Designing a small helical binder for HxlR

The target is HxlR, a helix-turn-helix transcriptional activator from Amycolatopsis, or possibly one domain of it.

Target sequence: MGSEQATVDAVAYEIFHGVSGKWALPVMNLLGEGTLRFNELHAAAEGISHKMLTQTLRGLERDGVVRRLVHPTVPPRVDYSLTEAGQALRGTINGLCGWTRRYLEQIEAARTRFG

The site is largely helical, drawing on the target's residues 11 to 20, 59 to 65 and 85 to 115. The binder has 64 residues and forms two helices joined by a loop.

Starting binder: PSKRIIKILKRMEEELKPIKKELAREIESDDENSEILKIALEDLEEFLEELEEFIKIFEKQDNQ

This is the structural model for those sequences.
């Protein structure tokens, strides 16, 4: 009823977040700059719980978006980074979100006039 | 890349193509907003080209 504002923004946002969770894109954006350890991600992603970050990273790894690297040190060091597919996906989703935000009023006007 | 990610990307393409058509129509019929609509349409066309190429790359990798 009151959720029709930003309908186009919601298409990209809701599809991706509904399938990947609300933290997937923020985590991908943090990893877009480079390789991070779990605790670095947790600190940078304000408000995410340890459990939610673990689940988000597992899902992104399962989907081929994030690579988990275990370095053979003592103790082992675990790093996270985006795969090439992950970088491309991040760019695509961020591009659509940016486009939607820039032209939100024009997009909504065009959609409402036809339906 | 998983089938789920490909499905998400295809859903984005499916939702954006009708909007592209509506923007083009609006540019021809609404003089007040035609300049910003033209810019929006150009940006959307570039985005859709990138999205289509991305989907092809992902599908090719998934089939290999």
């Amino acid at each position: 009823m009151g959720s029709e504002q930003a309908t186009v923004d919601a298409v990209a946002y809701e599809i991706f977040h509904g399938v990947s969770g609300k933290w997937a894109l923020p985590v991908m954006n943090l990893l877009g700059e480079g390789t991070l350890r779990f605790n670095e991600l947790h600190a940078a992603a304000e408000g995410i719980s340890h459990k939610m970050l673990t689940q988000t990273l597992r899902g992104l790894e399962r989907d081929g978006v994030v690579r988990r690297l275990v370095h053979p040190t003592v103790p082992p060091r675990v790093d996270y980074s985006l795969t090439e597919a992950g970088q491309a996906l991040r760019g695509t989703i961020n591009g659509l979100c940016g486009w939607t935000r820039r032209y939100l009023e024009q997009i909504e006007a065009a959609r409402t006039r036809f339906g | 890349p998983s089938k789920r990610i490909i499905k998400i990307l295809k859903r984005m393409e499916e939702e954006l193509k009708p909007i592209k058509k509506e923007l083009a129509r609006e540019i021809e019929s609404d003089d007040e907003n035609s300049e910003i609509l033209k810019i929006a349409l150009e940006d959307l066309e570039e985005f859709l080209e990138e999205l289509e190429e991305f989907i092809k790359i992902f599908e090719k990798q998934d089939n290999q």

All structures and outcomes here are computed, so they are plausible predictions that no measurement has checked. Each design edits the reference, meaning the best binder so far, and is compared with it.

Problem: Explain briefly how E22Q with D43E changes binding to the target.

Solution: The pair boosts predicted binding and is carried forward. In the binder's second helix, Glu43 keeps the aspartate's hydrogen bond and packing with target Tyr103 and adds a salt bridge to target Arg102, plausibly through its longer reach. In the first helix, Gln22 rests against target Ala110, where the glutamate had no steady partner. Either edit could be responsible.

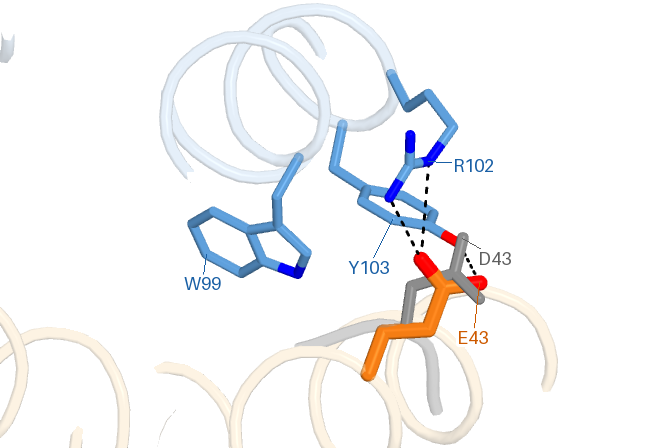
D43E beside target Trp99, Arg102 and Tyr103, with the old side chain gray, the new one orange and target residues blue. Only one of the repeated predictions is pictured each time, with dashes for its possible hydrogen bonds; the discussion ignores those that don't recur across predictions.

Problem: How do E43V and F47L change affinity for the target?

Solution: They probably lower it sharply, and the model finds no reliable placement for the binder. Valine cannot reproduce Glu43's polar bonds to target Arg102 and Tyr103. Leucine offers less surface than the Phe47 ring, which lay against target Thr92 and Leu96. Both losses may matter.

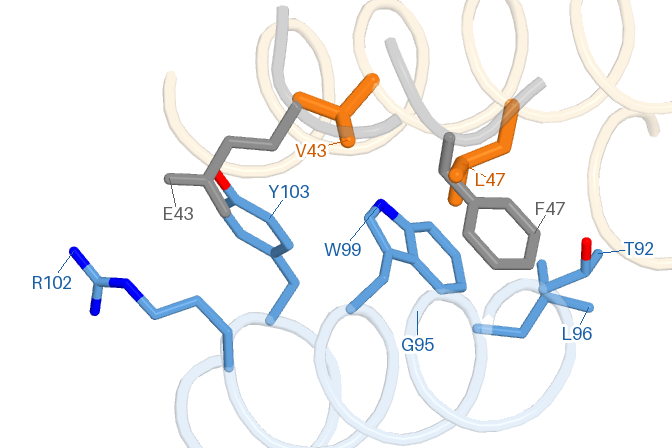
F47L and E43V near target Thr92, Leu96, Arg102 and Tyr103.

Problem: If A40S and Q61E were the only differences from the reference, would binding stay the same?

Solution: No, it is predicted to decrease. Like alanine, binder Ser40 touches target Tyr103 and hydrogen bonds through its backbone to target Trp99, while position 61 has no steady partner before or after. The binder shifts, and its Met12 leaves target Ile15. A hydroxyl may sit poorly among aromatic rings, but the contacts do not settle the cause.

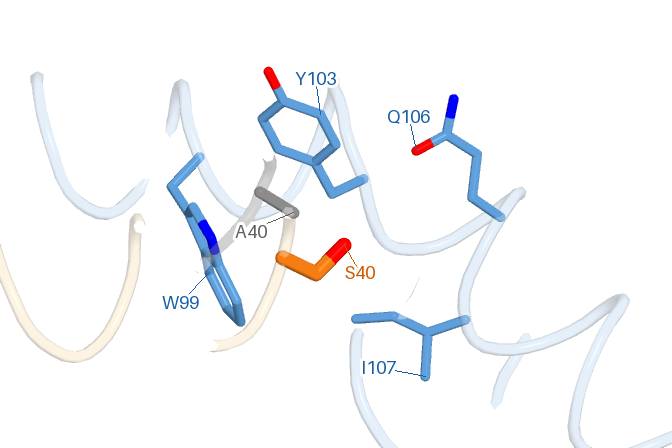
A40S among target Trp99, Tyr103, Gln106 and Ile107.

Problem: What does F58Y do to binding?

Solution: It leaves predicted binding about as is, and is not kept. Near the end of the binder's second helix, either ring lies against target Ala85, and the added hydroxyl finds no bonding partner.

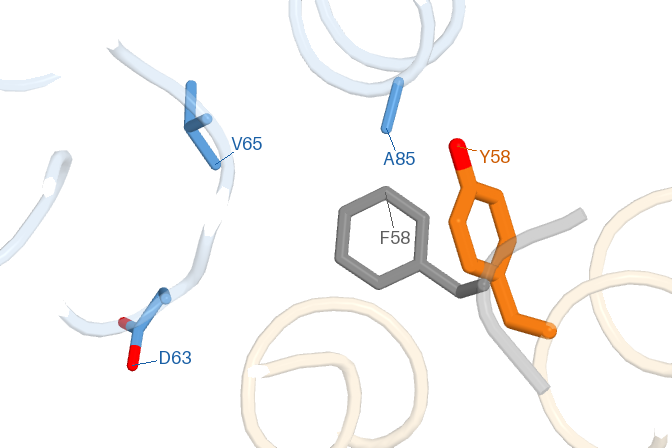
F58Y near target Asp63, Val65 and Ala85.

Problem: How does E26F change affinity?

Solution: It probably raises it, and this design becomes the reference. Late in the binder's first helix, Glu26 touched target Ala110 and formed a salt bridge with target Arg113. Phenylalanine gives up that bridge but spreads across the target's Ala110, Arg111 and Phe114. Covering this patch with a nonpolar ring appears to be worth more than the charge pair. Far away, binder Ser2 also gains hydrogen bonds to target Asp63.

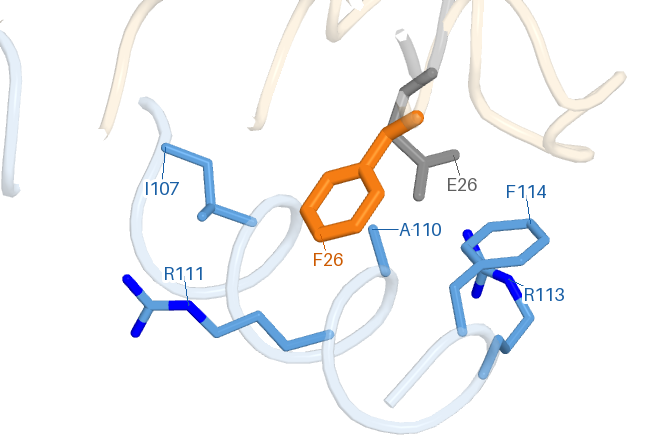
E26F beside target Ala110, Arg111, Arg113 and Phe114.

Problem: With N33Q and F58Q as the only differences, would binding stay the same?

Solution: Yes, roughly, in the model, so the reference stands. In the binder's loop, Gln33 hydrogen bonds to target Arg113, which asparagine only brushed. Gln58 nearly loses the ring's contact with target Ala85. The effects may cancel, or both may be small.

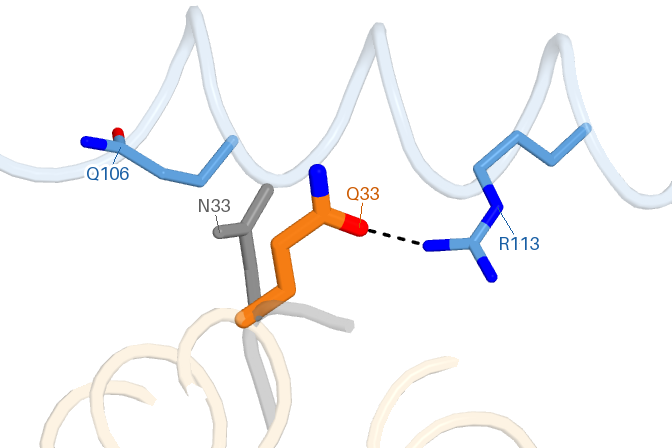
N33Q near target Gln106 and Arg113.

Problem: Explain how I5N changes binding.

Solution: It severely erodes predicted binding, leaving no dependable model of the complex. Early in the binder's first helix, Ile5 nestles against the target's Asp63, Val65 and Leu89. Asparagine likely fails because it brings a polar amide into a mostly greasy pocket.

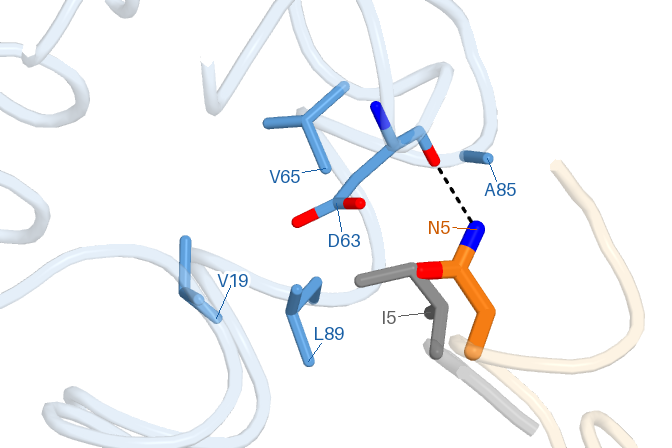
I5N among target Val19, Asp63, Val65 and Leu89.

Problem: How do D31V, E32Q and A40L affect affinity?

Solution: They probably lower it greatly, and the binder's position becomes uncertain. In the binder's loop, Asp31 had no steady partner and Glu32 only grazed target Arg113. Binder Ala40 fit closely against target Trp99 and Tyr103, so crowding by leucine is a reasonable suspect, though the loop also loses negative charge.

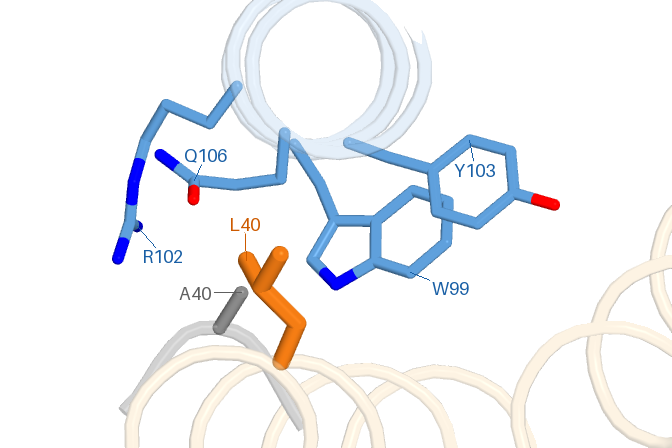
A40L near target Trp99, Arg102, Tyr103 and Gln106.

Problem: Would binding stay the same with only P18K and I39E?

Solution: Yes, it is expected to stay about level, and neither edit is kept. Binder position 18 has no steady target contact as proline or lysine. Binder Glu39 leans on target Tyr103, which isoleucine scarcely reached. Both positions seem peripheral enough to accept a charge.

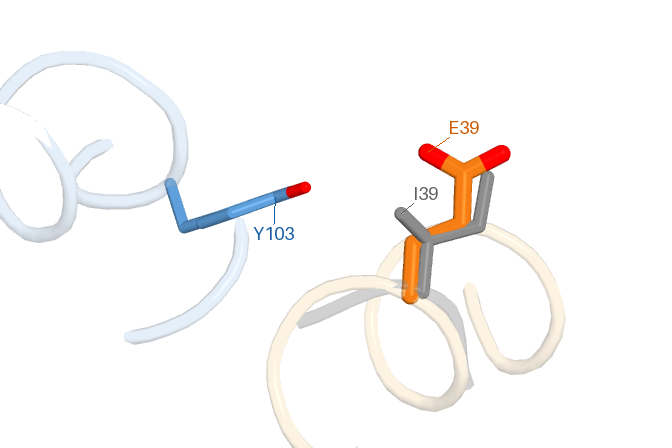
I39E beside target Tyr103.

Problem: Describe how I5V with E43Q changes binding.

Solution: The pair greatly weakens predicted binding. The shorter binder Val5 still touches target Asp63 but loses target Val65 and Leu89. Binder Gln43 hydrogen bonds to target Arg102 and Tyr103, yet has no charge for a salt bridge. Two separate parts of the interface thus appear to loosen together.

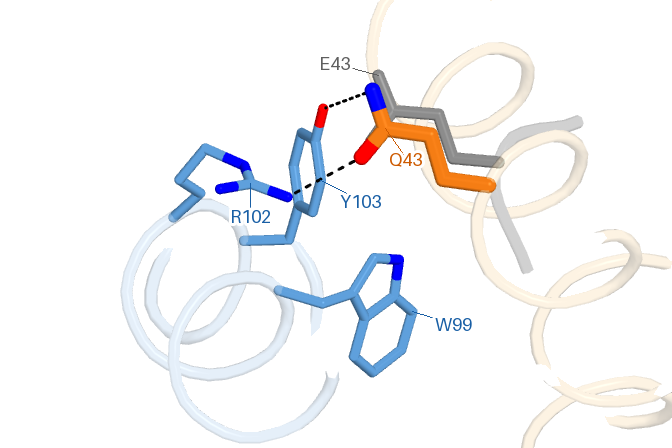
E43Q beside target Trp99, Arg102 and Tyr103.

Problem: How do L9Q and E43A change affinity?

Solution: They probably cut it sharply, with no trustworthy bound arrangement. Alanine removes the carboxylate that tied binder position 43 to target Arg102 and Tyr103. Binder Leu9 only skimmed target Leu89 and Thr92, but a polar glutamine could still disturb this nonpolar face.

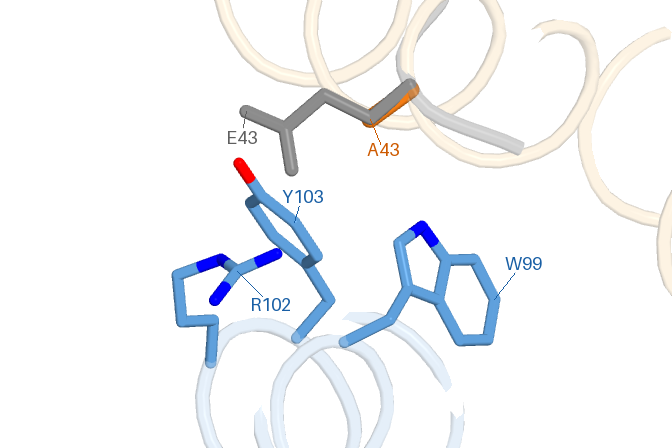
E43A laid onto the earlier design's pose, near target Trp99, Arg102 and Tyr103.

Problem: If I5M, L9F and L51F were the only changes, would binding hold steady?

Solution: No, the model expects a decrease. Binder Met5 keeps target Asp63 but trades target Val65 and Leu89 for target Phe16. The binder's Phe9 and Phe51 press on target Leu89 and Thr92 respectively, which the leucines hardly touched, while binder Phe58 leaves target Ala85. The extra bulk may spoil the fit even as it adds contact.

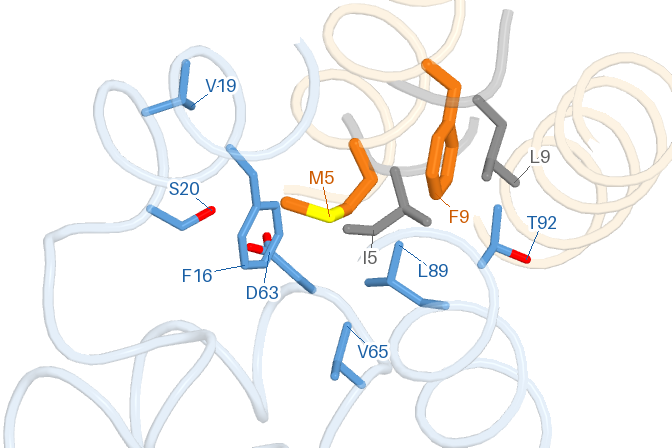
I5M and L9F near target Phe16, Asp63, Val65, Leu89 and Thr92.

Problem: Explain how L16R, I19L and F26L change binding.

Solution: Together they erode predicted binding. In the binder's first helix, Arg16 still meets target Leu96 but sets a charge against that nonpolar side chain. Leu19 improves on isoleucine's faint contact with target Trp99. Leu26 holds target Ala110 and Arg111 but loses target Phe114. The new charge and the missing ring are both plausible costs.

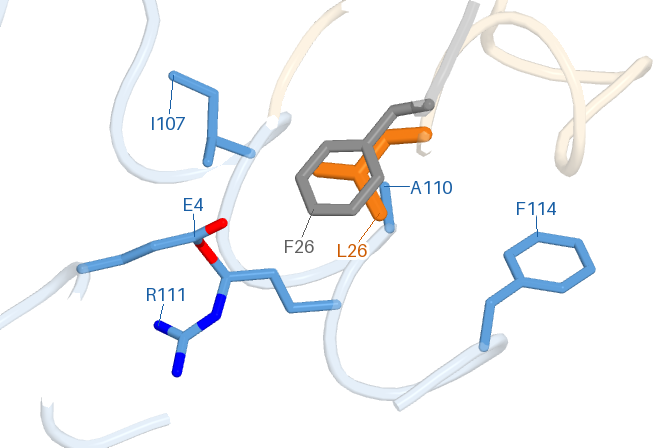
F26L near target Ile107, Ala110, Arg111 and Phe114.

Problem: What do L37M and E43Y do to affinity?

Solution: They probably reduce it greatly, and the model cannot dock the binder with any certainty. Binder Leu37 lay against target Gln106 and Ile107, where flexible methionine may fit differently. Tyrosine at binder position 43 is bulky and cannot form the salt bridge to target Arg102. Their separate effects are unknown.

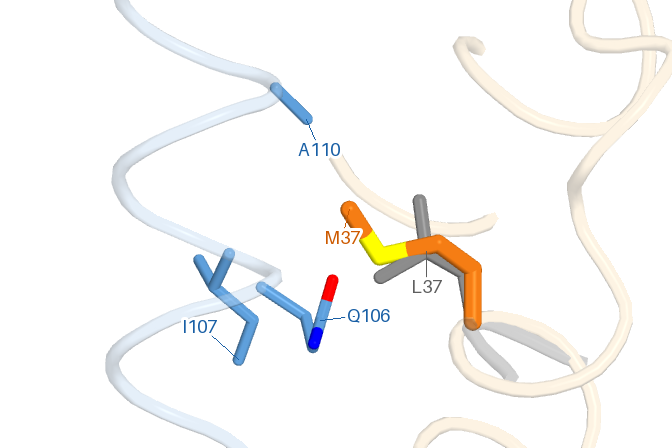
L37M laid onto the earlier design's pose, near target Gln106, Ile107 and Ala110.

Problem: Would binding be unchanged by E43L and L44I?

Solution: No, it is predicted to fall steeply, with no convincing complex. Leucine cannot make Glu43's polar bonds to target Arg102 and Tyr103. Binder Leu44 rested on target Trp99, and isoleucine, which branches nearer the backbone, may suit that contact and the helix less well.

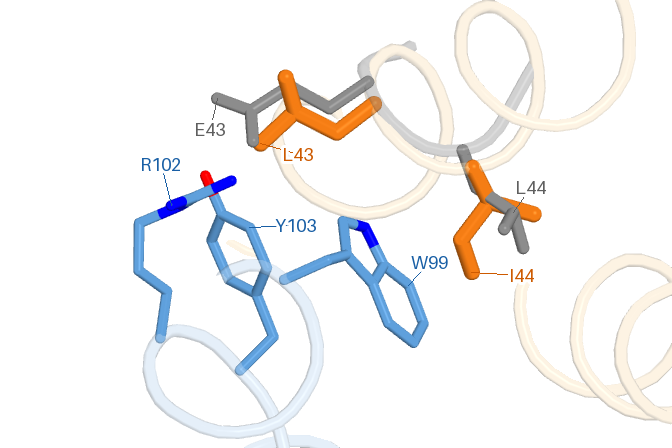
E43L and L44I laid onto the earlier design's pose, near target Trp99, Arg102 and Tyr103.

Problem: Explain briefly how E43Q alone changes binding.

Solution: It weakens predicted binding. Binder Gln43 has nearly glutamate's shape, stays against target Tyr103, and hydrogen bonds to it and to target Arg102. The salt bridge is gone, which suggests that the charge itself matters. The drop is smaller than when I5V accompanied this edit, implying that valine carried its own cost.

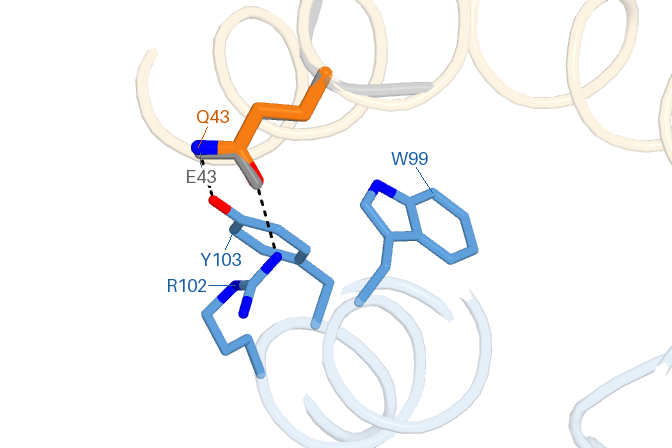
E43Q alone, beside target Trp99, Arg102 and Tyr103.

Problem: How do R4Q and E32D change affinity?

Solution: They probably lower it. Binder Arg4 formed a salt bridge with target Asp63, hydrogen bonded to the backbone of target Gly18 and Val19, and lay against Val19. The shorter, neutral glutamine merely touches Asp63. Binder position 32 grazes target Arg113 either way, making R4Q the likelier cause, though it is not tested alone.

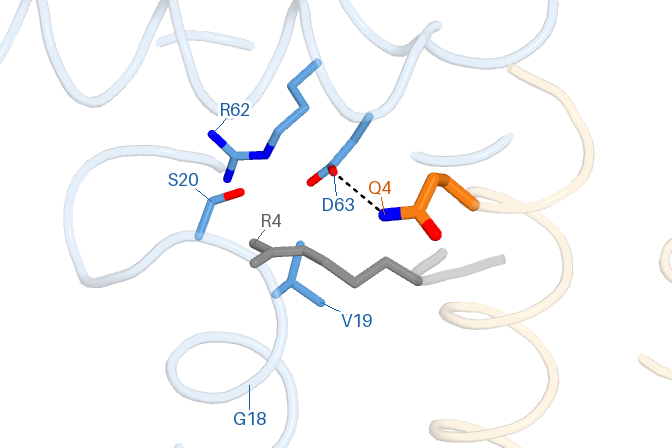
R4Q near target Gly18, Val19, Arg62 and Asp63.

Problem: If S29E and F54L were the only differences, would binding remain the same?

Solution: No, it is predicted to increase, and both edits join the reference. In the binder's second helix, Phe54 touched target Ala88, whereas Leu54 also reaches target Leu89 and Thr92, perhaps because it settles more snugly than a flat ring. Binder position 29 meets target Phe114 as either serine or glutamate, and nearby binder Arg25 gains a hydrogen bond to that residue's backbone. The credit cannot be divided.

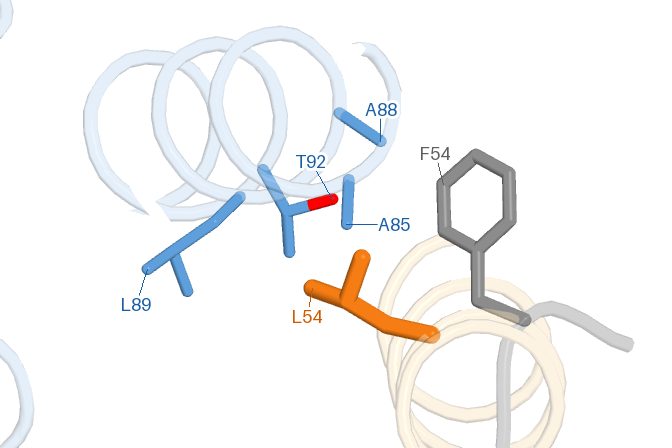
F54L among target Ala85, Ala88, Leu89 and Thr92.

Problem: Explain how P1S, S2P and I8L change binding.

Solution: They boost predicted binding and are kept. At the binder's tip, Ser1 forms a backbone-to-backbone hydrogen bond with target Arg62, which proline only brushed, while Pro2 gives up serine's bond to the backbone of target Asp63. Binder Leu8 meets target Phe16 and Val19 just as isoleucine did. Leucine's greater liking for helices may help, but this exchange of contacts does not clearly explain the gain.

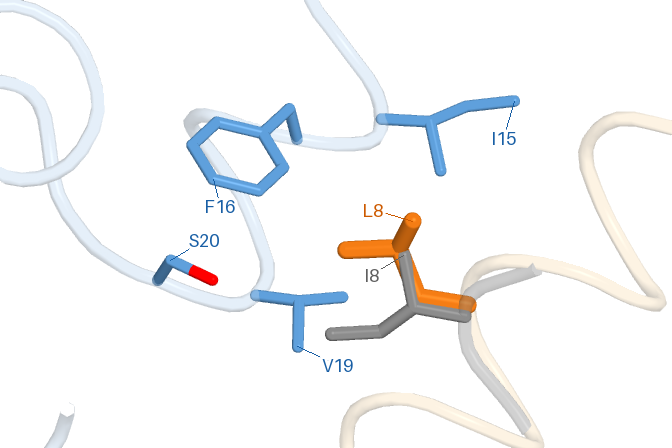
I8L beside target Ile15, Phe16, Val19 and Ser20.

This last design is the best overall, with predicted binding far better than the start and a confidently modelled interface. It carries P1S, S2P, I8L, E22Q, E26F, S29E, D43E and F54L.

Final binder: SPKRIIKLLKRMEEELKPIKKQLARFIEEDDENSEILKIALEELEEFLEELEELIKIFEKQDNQ

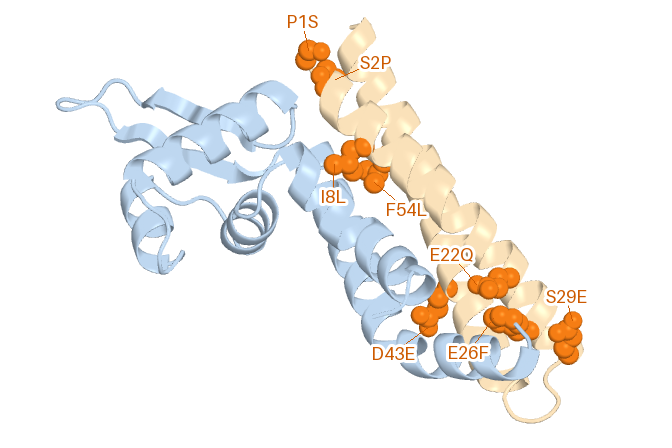
The final complex, with the target pale blue, the binder pale orange and side chains that differ from the start as orange spheres.

The predictions favor a long nonpolar face held by well-placed charges. On the binder, single edits support isoleucine at 5 for the pocket at target Val65 and Leu89, phenylalanine at 26 for the patch around target Phe114, and glutamate at 43 for target Arg102 and Tyr103. Combined edits suggest arginine at 4 for target Asp63, a small alanine at 40 against target Trp99 and Tyr103, and leucine at 54 by target Leu89. The binder's Leu8, Met12, Leu16, Leu23, Leu44 and Phe47 fill out the face, covering the target's Phe16, Leu96 and Trp99.

Binder positions 18, 33, 39 and 58 appear more forgiving. The predictions argue against a polar or shorter side chain at 5 and against removing the charge at 43, and less firmly against losing the arginine at 4 or adding bulk at 40.